Side-chain replacements in a minibinder against a bacterial Aha1-like protein

The target is a bacterial Activator of Hsp90 ATPase homologue 1/2-like C-terminal domain-containing protein, or possibly one domain of it. Its binding site spans helices and neighbouring loops.

Target sequence: MLDPIVKTIEVPCDQQKAFTVFLDEMASWWPLDKFTTSMMKGAPAKSIKVDTREGGKIIEIGSDDSETLWGTITTYDPYGFFSMDFHIPGPPAFEVGKFSHVEVKFTKLAEQQTQVELTQTNLEVFEDMAEGVHGGYNFGWGLIFEQAYKEACSS

Starting sequence of the 93-residue minibinder: RKLKIIVDNDNLFVSLIEYTDKETGKKAYMFNLNIKDPKTGDVDMVYHVYPDVKEMKAEAIKILEEELGKLSPDQPPEVRESIEEIIKVLKEN

Modelled complex:
């Protein structure tokens, strides 16, 4: 059993902005030239489409207009919480059809200060690869969540 | 014994893993390297998959040695030490 990945930050905005930036503006802050299936293939992603509703899909758009499914929003409870089944697959498609689970909780601390907590679990579905995938996400959220997302909330 | 090397610290994540490719049923070898610049927070990422373990080891050693030559003096010493240990392990096999 792998430990849950838990990342907690505070952002200088209200709860609604923290929530909206995360999902509605993901394409604008996600490091498209790094942590994407496209970049694992050698070229940056062009965008990310997020259908912001329960059951909505999260899809990477490659520079060649290819589409890669990252996951599905499983709970959509604006502006305090959402969850998704989530995985950025590595080529070749050794992780097809397997998804971790990500929960993001937004807690108001002050009028312009929100705590955002990201929790990722269910990495055991990756079997022999699970420890590597766990480490990759644990490291990657440092740039993605703790830096890029946090910076986007500050703009 | 299956190849599995995983190093995870604040500024370095390395994964070298043998797995079975679902499409071919054959063994494949993944090399993933992430190095975070301690001042800027920027991450250099390398991700490659190889069909042959000798090729993976040779290419991983080459890349890791290049990264050693580029390490910022601000890197914590465990980053250099970890990369050096990985290279040693790969060369011994």

The helical part of the target site includes M40, M129, E131, G135, G136, N138, F139 and L143, while loops supply K34, F35, P91, P92, F94 and further charged residues. The binder meets this surface mainly with its four strands. All structures and binding verdicts here come from computation, not measurement.

1. Does N34R make this binder stickier to the target? No, it is predicted to be less sticky. Binder N34, on strand 3, rests against target F139. Arginine keeps that contact and adds a hydrogen bond to the backbone of target G136, so the contacts do not explain the setback. The starting design remains the current lead.

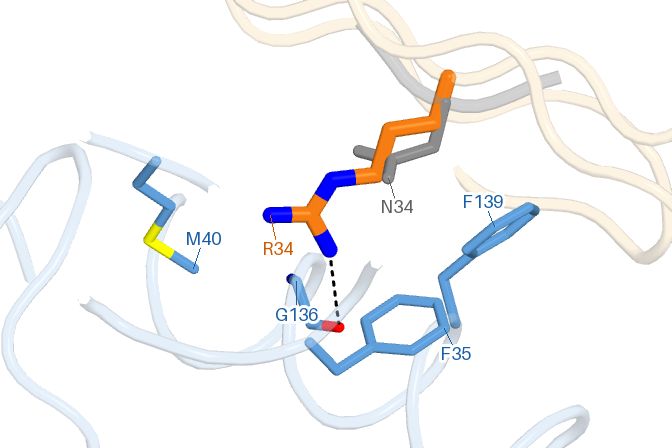
Binder replacement N34R, with the old side chain in gray, the new one in orange and target F35, M40, G136 and F139 in blue. These views use one predicted model apiece and draw its polar contacts as dashes; the text follows the consensus of the predictions, so the two can differ.

2. Does the D8S design bind less well than the current lead? No, it is predicted to bind better. On binder strand 1, D8 only grazes target G135 and N138, and serine has no stable contact in this model. Elsewhere, binder K22 gains a salt bridge with target E127. A small neutral residue may fit more easily beside the helix, though the cause is uncertain. D8S is carried forward.

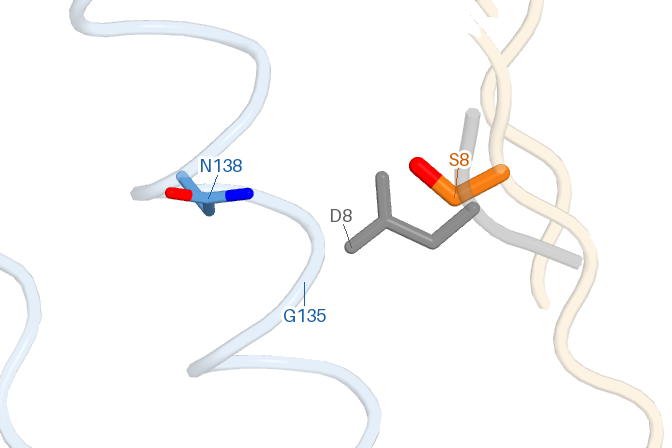
Binder replacement D8S beside target G135 and N138.

3. True or false: relative to the current lead, N9Q would favor binding. False; predicted binding is about the same. Binder N9, on strand 1, skims target F139, and the longer amide of glutamine does no more. N9 stays.

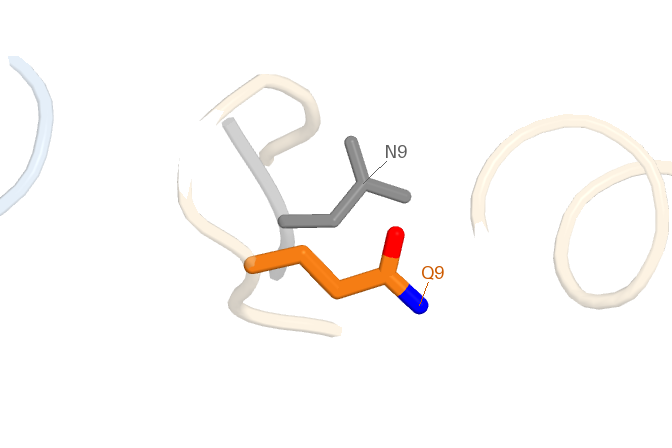
Binder replacement N9Q, with no target residue near enough to be drawn.

4. Does F13I make the binder stickier? No, it is predicted to be far less sticky. Binder F13, on strand 2, lies across target G135, G136 and F139. Isoleucine loses G136, and the contacts of binder Y19 with target F94 and binder M45 with target M39 also disappear. Glycines leave a helix's backbone exposed, and a flat ring probably covers that surface better than a branched chain. F13 is retained.

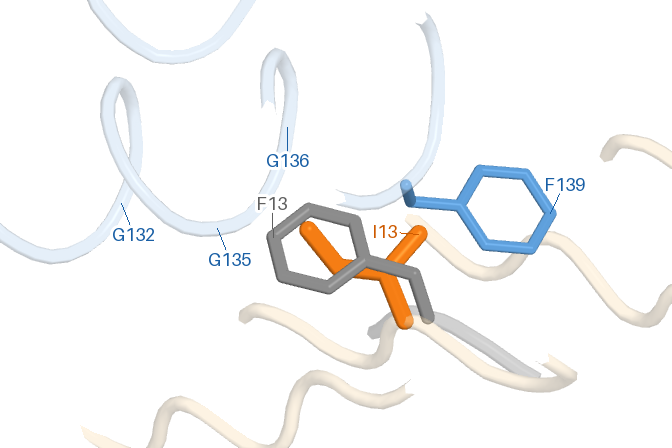
Binder replacement F13I with target G132, G135, G136 and F139.

5. Does the S8E design bind less well than the current lead? No, it is expected to bind about as well. Where binder S8 has no lasting partner, glutamate hydrogen-bonds to target N138, without net benefit. Since this longer acid is tolerated, negative charge alone is unlikely to explain aspartate's poorer showing. S8 stays.

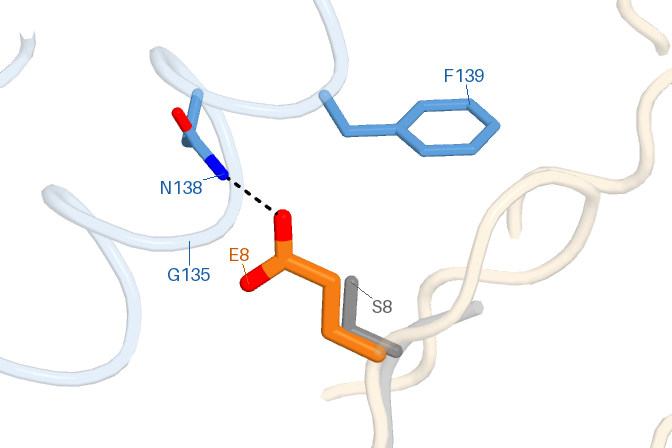
Binder replacement S8E near target G135, N138 and F139.

6. True or false: I6E/Y19F would favor binding. False; the pair is predicted to disfavor it. On binder strand 1, I6 leans on target E131. Glutamate hydrogen-bonds to the backbone of target G132 but brings a like charge close to E131. On strand 2, binder residue 19 loses its hydroxyl and shifts from target F94 and M129 to P91 and P92. Either repulsion or the displaced ring could be responsible, and neither replacement is kept.

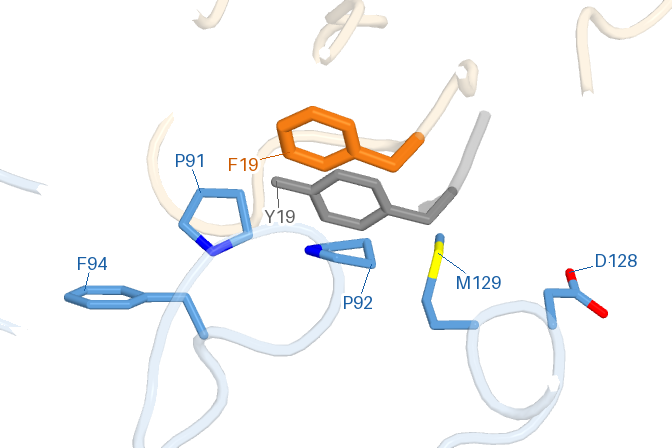
Binder replacement Y19F among target P91, P92, F94, D128 and M129.

7. Does N9V make the binder stickier? No, it is modelled as about equally sticky. Valine gives up the faint contact between binder N9 and target F139, which suggests that this contact contributes little. The current lead stands.

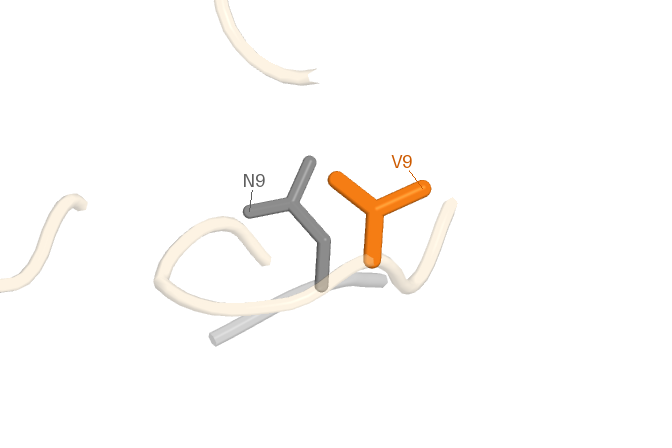
Binder replacement N9V, with no target residue within drawing range.

8. Does the K22D design bind less well than the current lead? No, its computed binding is much the same. In a binder loop, K22 forms a salt bridge with target E127 but sits near the positive target K98. Aspartate pairs with K98 instead and touches target F94. Trading one salt bridge for another appears to even out, and K22 stays.

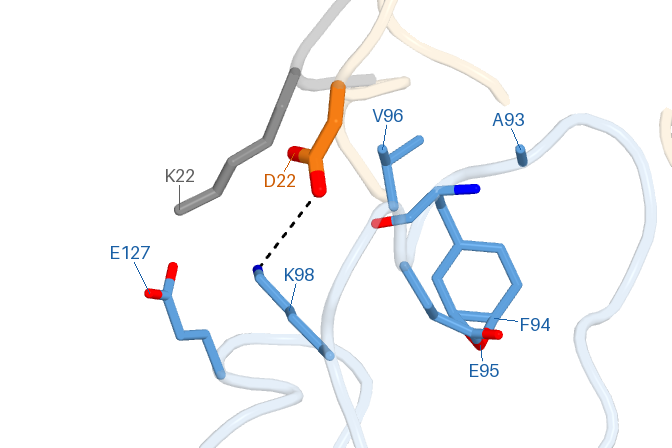
Binder replacement K22D amid target residues including F94, E95, K98 and E127.

9. True or false: M45L would favor binding. True, according to the prediction. Binder M45, on strand 4, nestles against target M39 and M40, whereas leucine merely brushes target K34. Meanwhile, binder S8 settles onto target G135 and hydrogen-bonds to its backbone and to N138, although binder I17 and Y19 part from target M129 and F94, respectively. The shorter side chain may help indirectly, by letting the sheet sit differently against the helix. M45L joins D8S in the current lead.

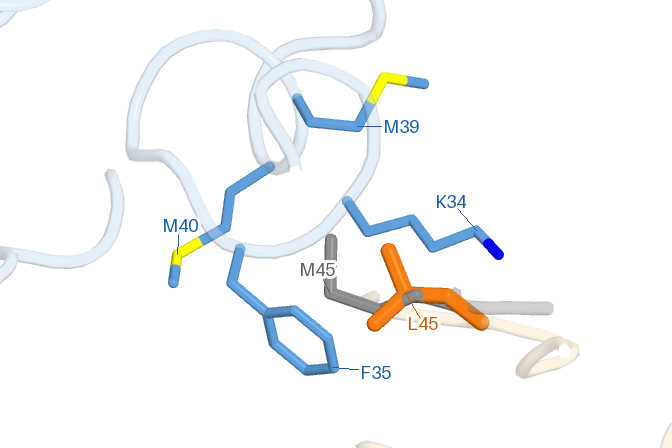
Binder replacement M45L with target K34, F35, M39 and M40.

10. Does F13S make the binder stickier? No, less sticky in the prediction. Serine at binder position 13 still meets target F139 but leaves G135 and G136. As with isoleucine, the likely cost is poorer coverage of the glycine patch. F13 is kept.

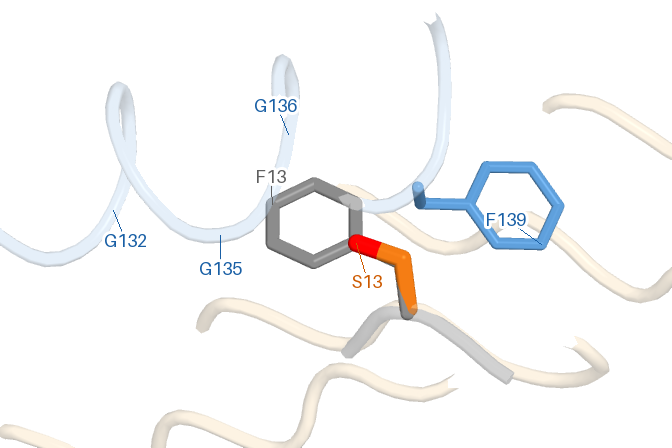
Binder replacement F13S beside target G132, G135, G136 and F139.

11. Does the V43I design bind less well than the current lead? Yes, its predicted binding is weaker. Binder V43, on strand 4, sits among target F35, F139 and L143, and isoleucine has the same partners. The contacts leave the loss unexplained, though this hydrophobic cluster may lack room for another methyl group. V43 stays.

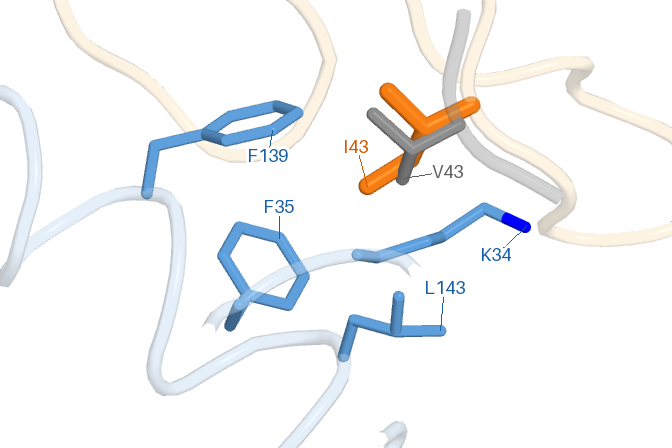
Binder replacement V43I among target K34, F35, F139 and L143.

12. True or false: M30V would favor binding. False; computed binding is essentially unaffected. Binder M30, on strand 3, touches target M129, and valine touches P92 as well. Binder Y19, A28 and V49 gain contacts along the target's P91 to A93 stretch, but binder S8 loses its hydrogen bond to target N138. These changes may cancel, and M30 stays.

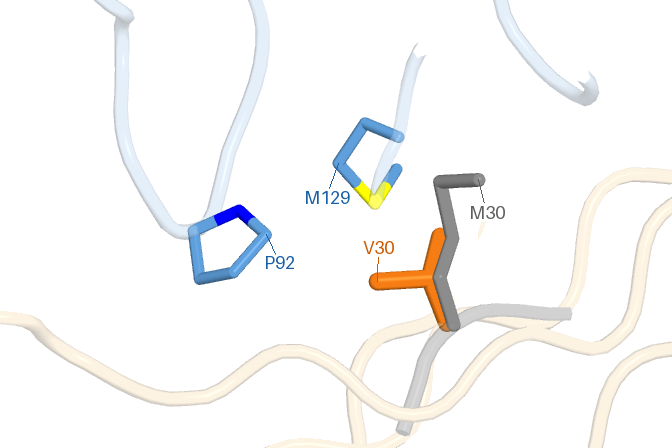
Binder replacement M30V near target P92 and M129.

13. Does S8P make the binder stickier? No, it is expected to be far less sticky. Binder S8 now hydrogen-bonds to target N138 and the backbone of G135, while proline holds no consistent contact. Proline has neither a hydroxyl nor a backbone NH and often distorts strands, so it probably spoils the close approach to the helix. S8 is retained.

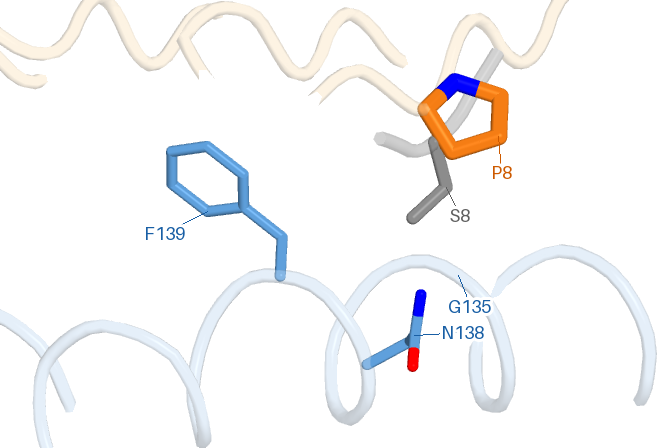
Binder replacement S8P with target G135, N138 and F139.

14. Does the I6V/K36Y design bind less well than the current lead? No, it is predicted to bind better. Valine at binder position 6 preserves isoleucine's contact with target E131. On binder strand 3, K36 scarcely reaches target F139 and Q147, whereas tyrosine lies against F139 and L143. Binder I17 also regains target M129. An aromatic ring on this hydrophobic patch is a plausible source of the gain, but neither replacement is tested alone. Both are carried forward.

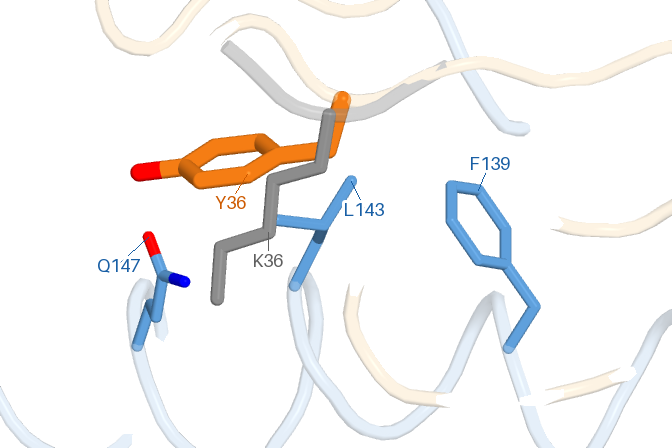
Binder replacement K36Y beside target F139, L143 and Q147.

15. True or false: L12K would favor binding. False; modelled binding hardly changes. At binder position 12, on strand 2, leucine and lysine both make only glancing contact with target F139. Binder I17 and V43 lose some target contacts without evident cost. L12 stays.

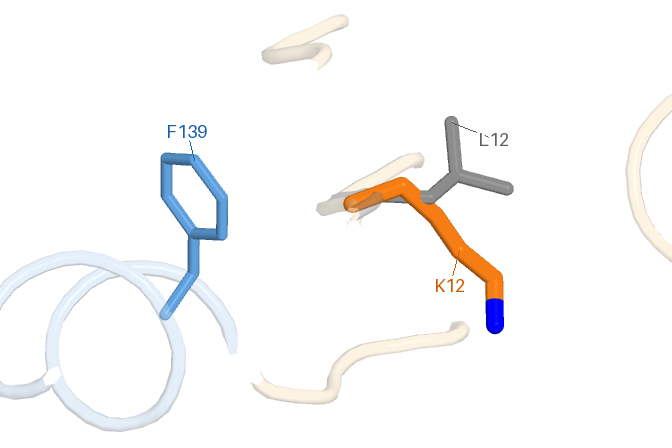
Binder replacement L12K near target F139.

16. Does V6Q/S8M make the binder stickier? No, it is predicted to be far less sticky. Glutamine at binder position 6 exchanges packing against target E131 for a hydrogen bond to its backbone. Methionine at position 8 touches target N138 and F139 but forfeits serine's hydrogen bonds to G135, N138 and F139. Binder Y36 and V43 also lose target F139, and binder L45 loses target K34. The longer side chains may prop the sheet away from the helix, though their effects cannot be separated. Neither is kept.

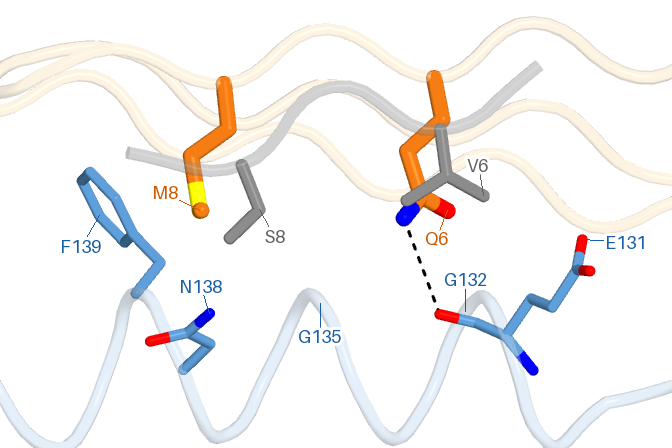
Binder replacements V6Q/S8M with target E131, G132, G135, N138 and F139.

17. Does the N32S/E55K design bind less well than the current lead? No, it is expected to bind about as well. Binder positions 32, on strand 3, and 55, on helix 1, have no persistent target contact before or after, which probably explains why even a charge reversal matters little. The current lead is unchanged.

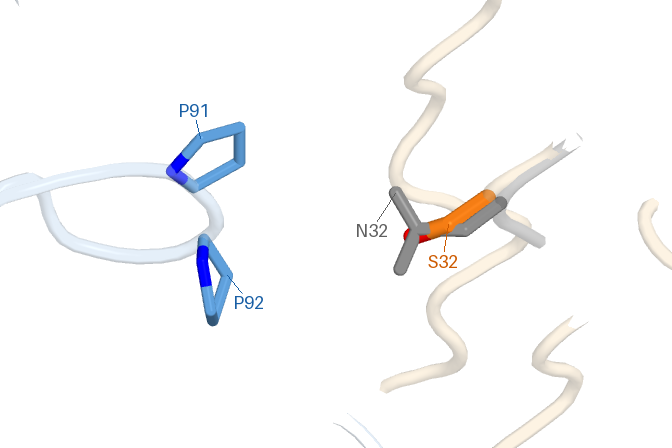
Binder replacement N32S with target P91 and P92.

The best design overall is I6V/D8S/K36Y/M45L, which has a confidently modelled interface and is predicted to bind far better than the start.

Final sequence: RKLKIVVSNDNLFVSLIEYTDKETGKKAYMFNLNIYDPKTGDVDLVYHVYPDVKEMKAEAIKILEEELGKLSPDQPPEVRESIEEIIKVLKEN

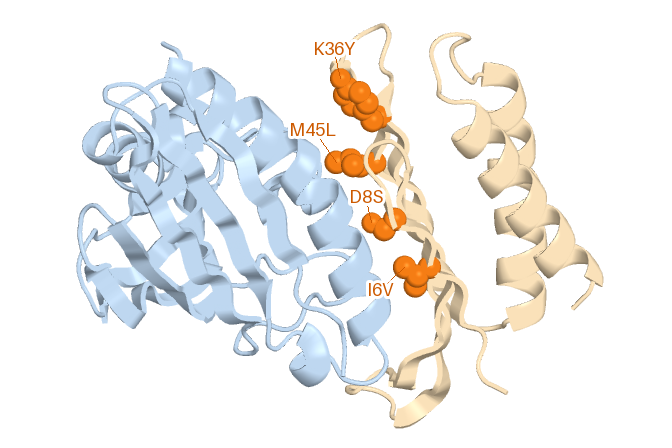
The whole final complex, with the target in pale blue, the binder in pale orange and the side chains that differ from the start as orange spheres.

The predictions favor a binder sheet that lies close against the target helix around G135, G136 and F139. Binder position 13 does best with phenylalanine over the glycines, and position 8 suits a small serine that hydrogen-bonds to target N138 and the nearby backbone. At target F139 and L143, the favored binder residues are a compact V43 and an aromatic Y36, the latter tested only together with V6, which rests on target E131. Leucine is preferred to methionine at binder position 45, while positions 9, 12, 22, 30, 32 and 55 tolerate the replacements tried without gaining from them.

On the binder, the predictions argue against removing the ring at 13, proline or aspartate at 8, isoleucine at 43 and arginine at 34. They also disfavor I6E/Y19F, which sets an acid beside target E131, and V6Q/S8M, which puts longer side chains against the target helix.